User: What does a binder have to solve on a surface where aromatic and greasy side chains sit among acidic ones? The target is the YgiT-type zinc finger protein from Moorella, and the binder is an 86-residue minibinder.

Target sequence: MGGSQVKRYCYWCDKDVDYRTVEKVATVEIRGVRVAYPAKIALCCECGKEIYVPGFDDANIENAQRAYREKVEKGYA
Starting binder sequence: MSEEKKKRLKKLFRELAKIFSKFPLTVKELRENKGIIEEIKDLIEDEDIKEMLSELLDNLDDYDDFEVRLVAKDIMRDMIEYIKGL

Modelled complex:
């Protein structure tokens, strides 16, 4: 069991809530190249809907960029 | 801002947030739903957010899907702070 976490605003419930983190495989097309990457998603513990947690977007964007670089580098020698 | 406008804006923001949270987020989907963005822009009273929304609308034909994801991140951050202050 993890320790306590900071509550985040749920714009569905209009209040600060606990959230849980789920990882899923996401896709995006970068400069014509489709890549798959791990994405972190925060889900409101009250309503189950996705909410915004600072830093998740930054991590997901970084993972997408890394996947792109790796695919381009592996595709050409 | 009236309570009616606040309620409408919160509803529209939830619709926008559903689009912005998709994997994948696509420019095509934003073009199909740009009326939501336009109405938020008309209702919102924060000029910096209006300018971000205007820039998104003006560049929908030029952005790729990844560039849209970057812009959506900034819009979500600022809109959430604005919505909390209503």
């Amino acid at each position: 069991m993890g320790g306590s976490q900071v509550k985040r605003y749920c714009y569905w419930c209009d209040k600060d809530v606990d959230y849980r983190t789920v990882e899923k495989v996401a896709t995006v097309e970068i400069r014509g190249v489709r890549v798959a990457y791990p994405a972190k998603i925060a889900l409101c513990c009250e309503c189950g809907k996705e909410i915004y947690v600072p830093g998740f977007d930054d991590a997901n964007i970084e993972n997408a960029q890394r996947a792109y670089r790796e695919k381009v580098e592996k595709g050409y020698a | 801002m009236s309570e009616e406008k606040k309620k409408r804006l919160k509803k529209l923001f939830r619709e926008l947030a559903k689009i912005f949270s998709k994997f994948p987020l696509t420019v095509k989907e934003l073009r199909e739903n740009k009326g939501i963005i336009e109405e938020i822009k008309d209702l919102i009273e924060d000029e910096d957010i209006k300018e971000m929304l205007s820039e998104l609308l003006d560049n929908l034909d030029d952005y790729d899907d990844f560039e849209v994801r970057l812009v959506a991140k900034d819009i979500m951050r600022d809109m959430i702070e604005y919505i909390k202050g209503l």

Model: It has to do two jobs at once: cover the nonpolar surface, and answer the charges without burying any unpaired. On the target, Tyr9, Tyr11, Trp12 and Tyr52 supply aromatic surface, Val28, Ile30 and Ile61 form a greasy patch, and Asp14, Asp16, Asp57 and Asp58 bring negative charge. The binder meets them mostly with its first and last helices. The structures here are models, and every effect on binding is a prediction scored from them, not a measurement.

User: Take binder Lys10→Glu in the first helix, together with Asp65→Ser in the last. What happens?

Model: This variant is predicted to destabilize the complex, so the baseline stays. Lys10 forms a salt bridge with target Asp14, while Glu10 has no steady contact. The likely reason is charge: an acid facing an acid cannot replace that pair. Ser65, like Asp65, only grazes the target near Val28, but the two changes are not separated.

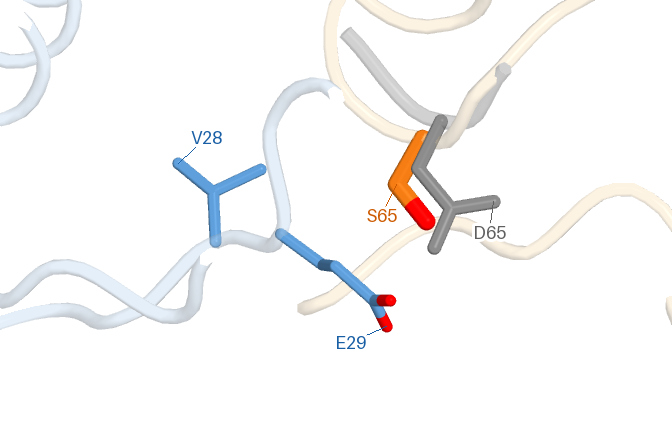
Close-up of Asp65→Ser beside target Val28 and Glu29, with the old side chain gray, the new one orange and the target blue. The close-ups each come from a single predicted structure, whose polar contacts are dashed; the discussion ignores those that don't recur across predictions.

User: What about Lys10→Asp with Lys73→Gln, the latter in the last helix?

Model: Affinity is expected to fall sharply, and neither change is kept. In the baseline, Lys10 pairs with target Asp14, and Lys73 pairs with Asp58 while resting against Asp57 and Ile61. The variant's interface is not modelled reliably enough to read new contacts. Losing two positive charges opposite acids probably contributes.

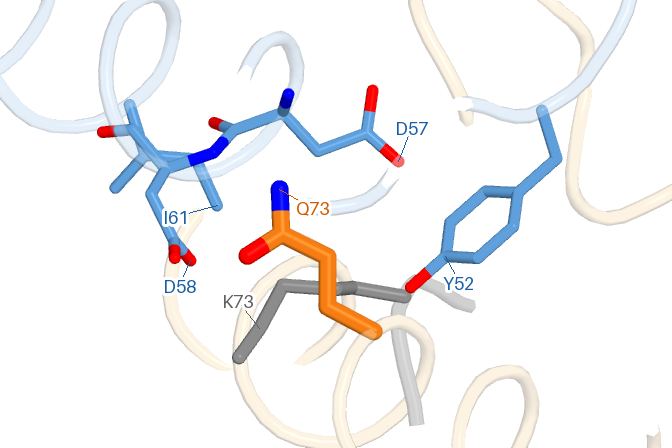
Close-up of Lys73→Gln near target Tyr52, Asp57, Asp58 and Ile61.

User: Now Arg14→Tyr in the first helix, along with Lys73→Leu?

Model: The pair is predicted to destabilize the complex, and the baseline holds. Arg14 hydrogen-bonds through its side chain to the backbone of target Tyr11 and lies against Trp12. Tyr14 touches both aromatics but lacks that hydrogen bond. Leu73 keeps only Asp57, losing Ile61 and the salt bridge with Asp58. An uncharged side chain cannot pair with an acid, which may explain part of the loss; the shares of the two changes are unknown.

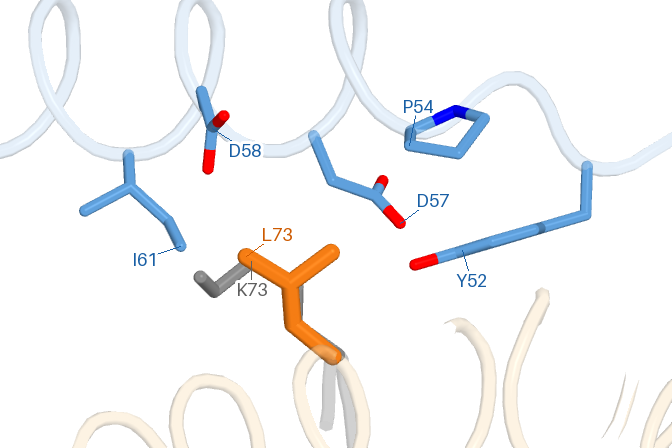
Close-up of Lys73→Leu near target Tyr52, Pro54, Asp57, Asp58 and Ile61.

User: And Ser21→Glu, alone, at the end of the first helix?

Model: Little change in affinity is expected, so Ser21 remains. Both side chains touch target Glu50, but Glu21 also brings a like charge close to it. Any repulsion seems too weak, or too well offset, to show in the prediction.

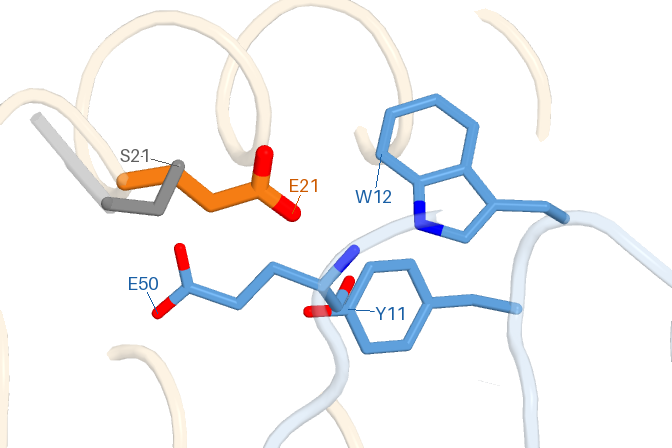
Close-up of Ser21→Glu near target Tyr11, Trp12 and Glu50.

User: Suppose Ala17→Trp in the first helix joins Phe23→Tyr in the loop after it.

Model: Reduced affinity is expected, and the baseline is unchanged. Trp17 actually gains contacts: where Ala17 meets only target Tyr11, it also reaches Ile51 and Tyr52 and hydrogen-bonds to Tyr11. Tyr23 keeps Ala26 and Ile41 but loses Ala39. One possible cost is the added polar hydroxyl in a greasy spot, though the bulk of Trp17 could matter as much.

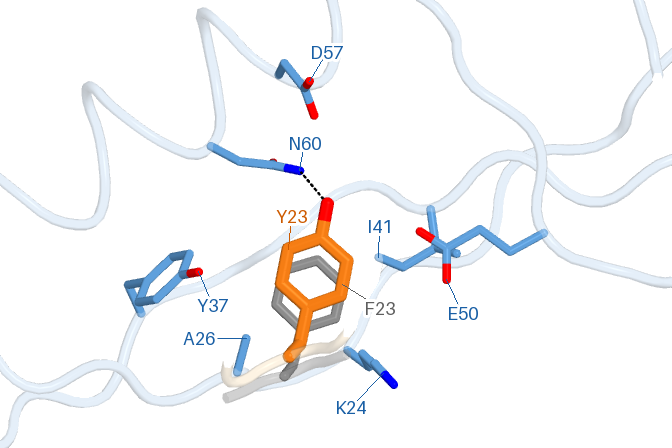
Close-up of Phe23→Tyr near target Lys24, Ala26, Tyr37, Ile41, Glu50, Asp57 and Asn60.

User: Lys10→Asn by itself?

Model: It is predicted to destabilize the complex, so Lys10 stays. Asn10 gives up the salt bridge with target Asp14 and just brushes Tyr9. With nothing else altered, the loss belongs to this position, and the missing positive charge is the simplest explanation.

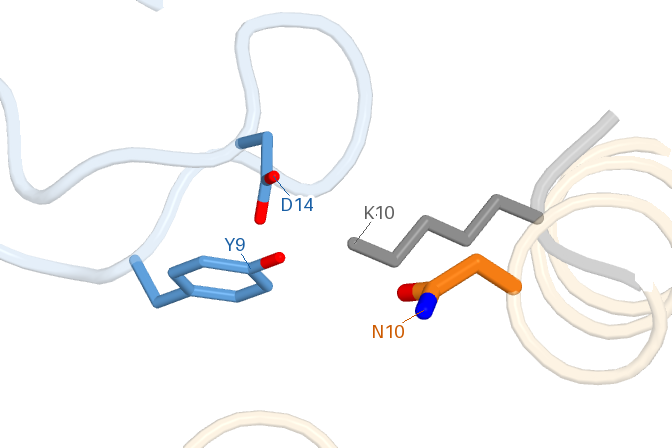
Close-up of Lys10→Asn near target Tyr9 and Asp14.

User: Then Arg69→Tyr, in the middle of the last helix?

Model: The prediction barely moves, and Arg69 is retained. Arg and Tyr both rest on target Ile61. Arg69 has no charge partner on the target, which may be why removing its charge costs little.

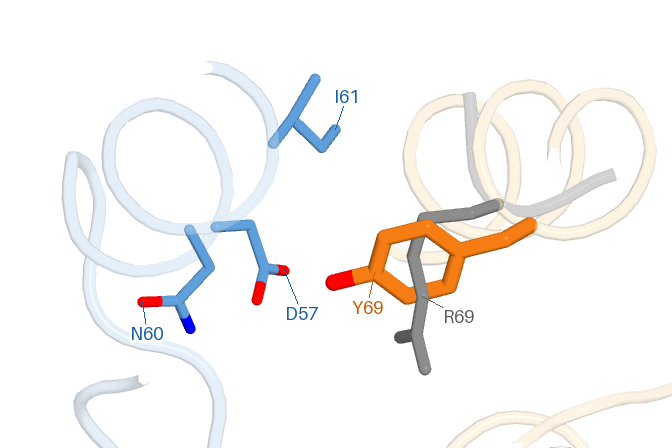
Close-up of Arg69→Tyr near target Asp57, Asn60 and Ile61.

User: How does Glu4→Ala, near the start of the first helix, do with Lys73→Arg?

Model: This variant is predicted to stabilize the complex, and both changes enter the baseline. Arg73 repeats the contacts of Lys73: Asp57, Ile61 and the salt bridge with Asp58. Arginine's larger charged group may suit this acidic spot better, but the contacts do not show it. Residue 4 has no steady target contact either way, and its share cannot be separated.

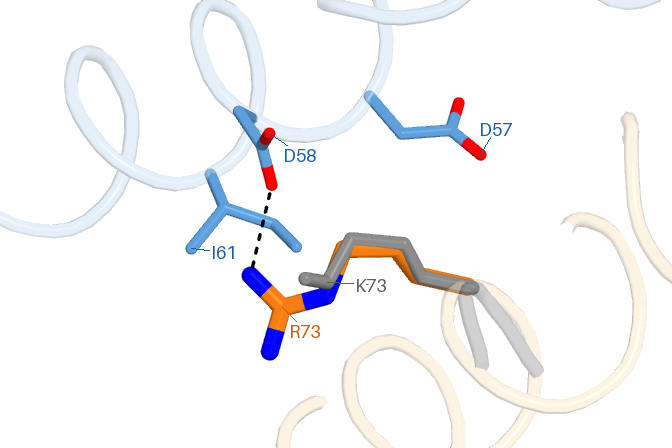
Close-up of Lys73→Arg near target Asp57, Asp58 and Ile61.

User: From there, Arg14→Leu with Phe66→Met in the last helix?

Model: A loss of affinity is expected, and the new baseline stands. Leu14 still touches target Tyr11 and Trp12 but cannot hydrogen-bond to the backbone of Tyr11. Met66 keeps Val28, Ile30 and Ile61 and swaps Gln65 for Ala64. The Lys10–Asp14 salt bridge also disappears from the model. Lost polar pairing is a plausible cause, with the blame still shared between the changes.

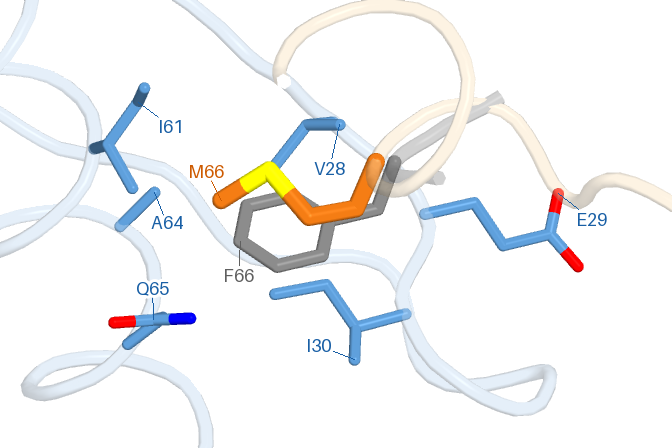
Close-up of Phe66→Met near target Val28, Glu29, Ile30, Ile61, Ala64 and Gln65.

User: What does Ile80→Val do, further along the last helix?

Model: It is expected to enhance affinity, and Val80 joins the baseline. Both side chains touch target Tyr11 and Tyr52, so the contacts don't account for the gain. The smaller valine may simply fit better between the aromatics.

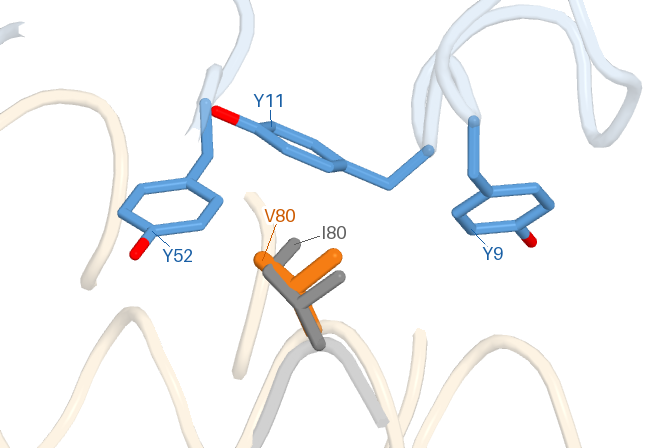
Close-up of Ile80→Val near target Tyr9, Tyr11 and Tyr52.

User: Lys84→Arg, close to the end of that helix?

Model: No real difference is predicted, so Lys84 stays. Either residue rests on target Tyr9 and forms a salt bridge with Asp16. Here the positive charge seems to matter more than which side chain carries it.

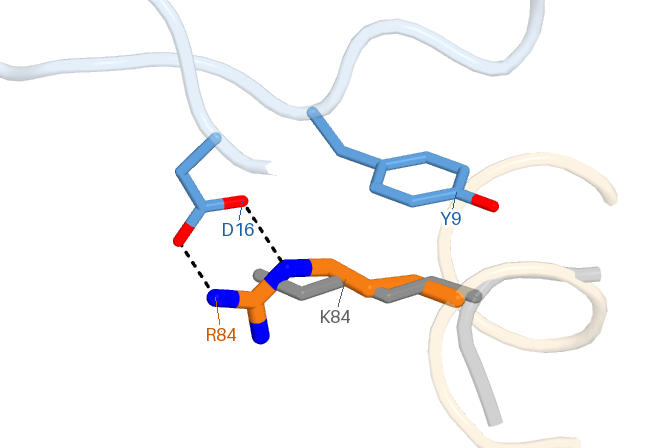
Close-up of Lys84→Arg near target Tyr9 and Asp16.

User: And if Val80→Ile is paired with Gly85→Asn?

Model: The complex is predicted to be less stable, and Val80 and Gly85 remain. Ile80 touches the same two tyrosines as Val80, and residue 85 has no steady target contact in either form. The result agrees with the earlier preference for valine, but Asn85 could also contribute.

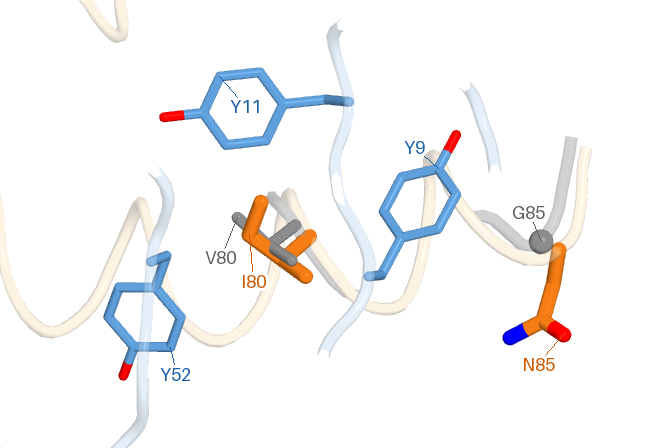
Close-up of Val80→Ile and Gly85→Asn near target Tyr9, Tyr11 and Tyr52.

User: Consider Phe13→Met in the first helix plus Phe66→His.

Model: A large drop in affinity is expected, and the baseline keeps both phenylalanines. Met13 loses the contact Phe13 makes with target Tyr11. His66 holds Ile30 and Gln65 but drops Val28 and Ile61. A more polar ring probably suits this greasy patch poorly; how much each change costs is unresolved.

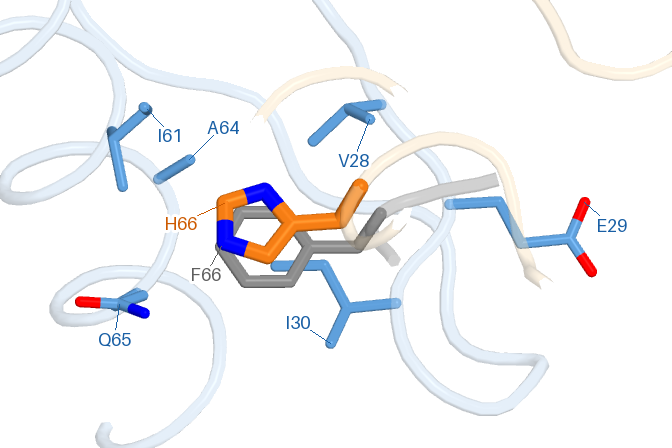
Close-up of Phe66→His near target Val28, Glu29, Ile30, Ile61, Ala64 and Gln65.

User: Pro24→Ile in the loop, with Phe66→Asp?

Model: That combination is predicted to destabilize the complex, leaving the baseline alone. Ile24 gains contact with target Val28, but Asp66 gives up the greasy patch and only skims Ile30 and Arg31. A charged side chain is a poor substitute for an aromatic one there, which likely outweighs whatever Ile24 adds.

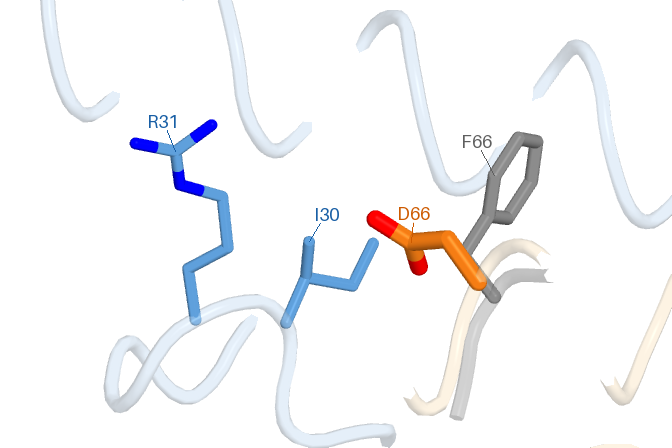
Close-up of Phe66→Asp near target Ile30 and Arg31, with the old binder laid onto the new pose.

User: Does Phe23→Ile, on its own, change much?

Model: Affinity is expected to stay about level, and Phe23 is kept. Ile23 touches target Ala26 but no longer Ala39 or Ile41. It is still nonpolar, which may be enough at this position despite the smaller contact.

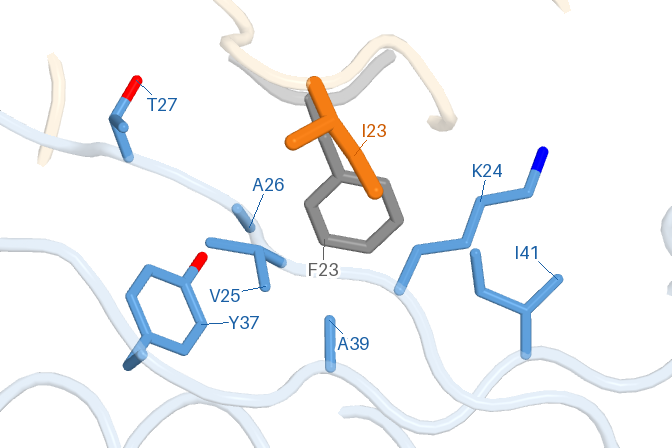
Close-up of Phe23→Ile near target Lys24, Val25, Ala26, Thr27, Tyr37, Ala39 and Ile41.

User: Next, Val80→Leu with Lys84→His.

Model: The complex is predicted to be strongly destabilized, so neither is adopted. Leu80 still meets target Tyr11 and Tyr52. His84 stays on Tyr9, but a hydrogen bond to Asp16 replaces the salt bridge, and Met76 loses Tyr11. A weaker charge at 84 and a bulkier side chain at 80 are both reasonable suspects.

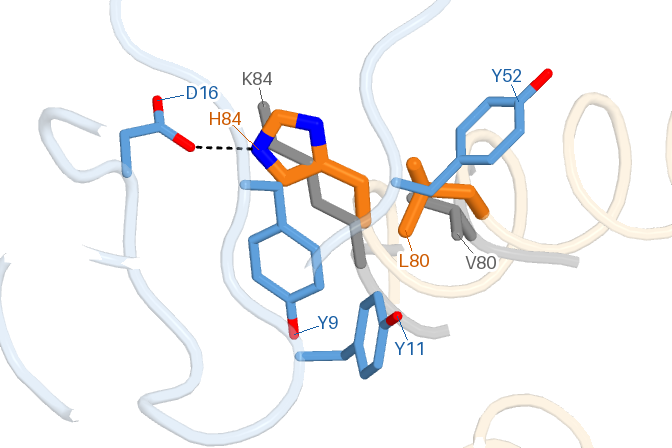
Close-up of Val80→Leu and Lys84→His near target Tyr9, Tyr11, Asp16 and Tyr52.

User: Asp65→Glu together with Leu70→Met, both in the last helix?

Model: This one is predicted to stabilize the complex, and both changes carry forward. Asp65 only grazes target Glu29. Glu65 forms a salt bridge with Arg34 and hydrogen-bonds to the backbone of Glu29, despite the like charge of that residue's side chain. The extra length probably helps it reach. Met70 touches Ile61 just as Leu70 does, so its share is unclear.

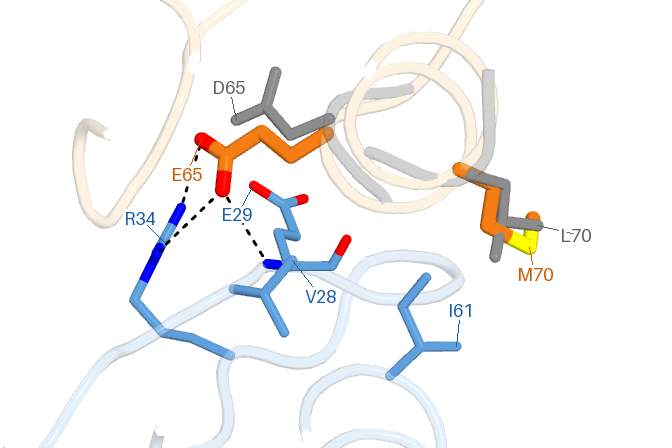
Close-up of Asp65→Glu and Leu70→Met near target Val28, Glu29, Arg34 and Ile61.

User: With those in place, Glu81→Arg and Lys84→Arg?

Model: Affinity is expected to hold about steady, and neither change is taken up. Arg84 keeps target Tyr9 and the salt bridge with Asp16, matching its earlier result alone. Residue 81 has no steady target contact before or after, so a neutral outcome is unsurprising.

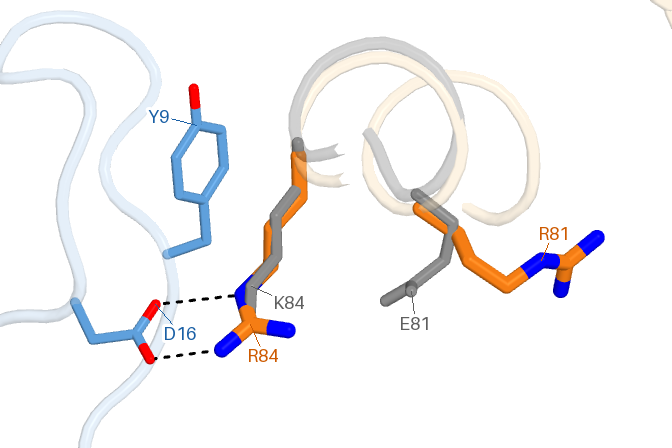
Close-up of Lys84→Arg and Glu81→Arg near target Tyr9 and Asp16.

User: Which design comes out best?

Model: The baseline carrying Glu4→Ala, Lys73→Arg, Ile80→Val, Asp65→Glu and Leu70→Met. It is predicted to bind far better than the starting design, with a confidently modelled interface.

Final binder sequence: MSEAKKKRLKKLFRELAKIFSKFPLTVKELRENKGIIEEIKDLIEDEDIKEMLSELLDNLDDYDEFEVRMVARDIMRDMVEYIKGL

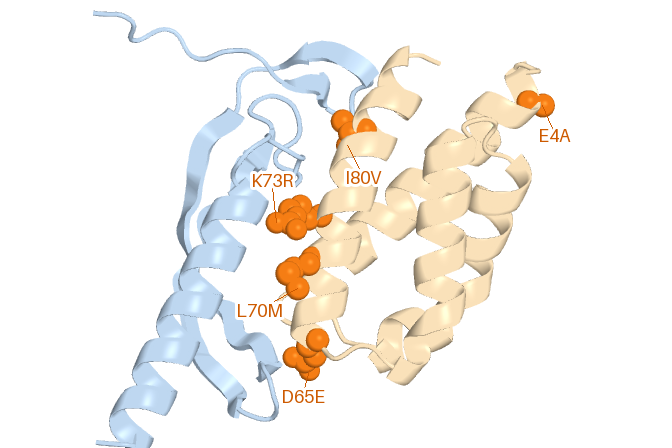
The whole final complex, target pale blue and binder pale orange, with the side chains that differ from the start as orange spheres.

User: So what does this target want from a binder?

Model: The predictions favor positive charge opposite its acids. Lys10 facing Asp14 has the clearest support, since Asn alone is worse there and both acidic replacements sit in losing pairs. Position 73, facing Asp58, favors Lys or, better, Arg, though the gain came alongside Glu4→Ala. At 84, facing Asp16, Lys and Arg serve equally.

The greasy patch of Val28, Ile30 and Ile61 favors Phe66: Met, His and Asp all appear in weaker variants, though always with a second change. Position 23 accepts Phe or Ile. Val80 suits the Tyr11–Tyr52 surface better than Ile, and Leu appears only in a much weaker pair. Arg14, which bonds to the backbone of Tyr11, and Phe13, which covers that residue, look worth keeping, on paired evidence only. Glu65 can reach Arg34, but its benefit is not separated from that of Met70.

What to avoid, then, is acid facing acid at position 10, polar or charged side chains on the greasy patch, and extra bulk at 80. Contact counts alone are a poor guide: Trp17 gains contacts in a weaker variant, while Val80 improves the prediction without adding any.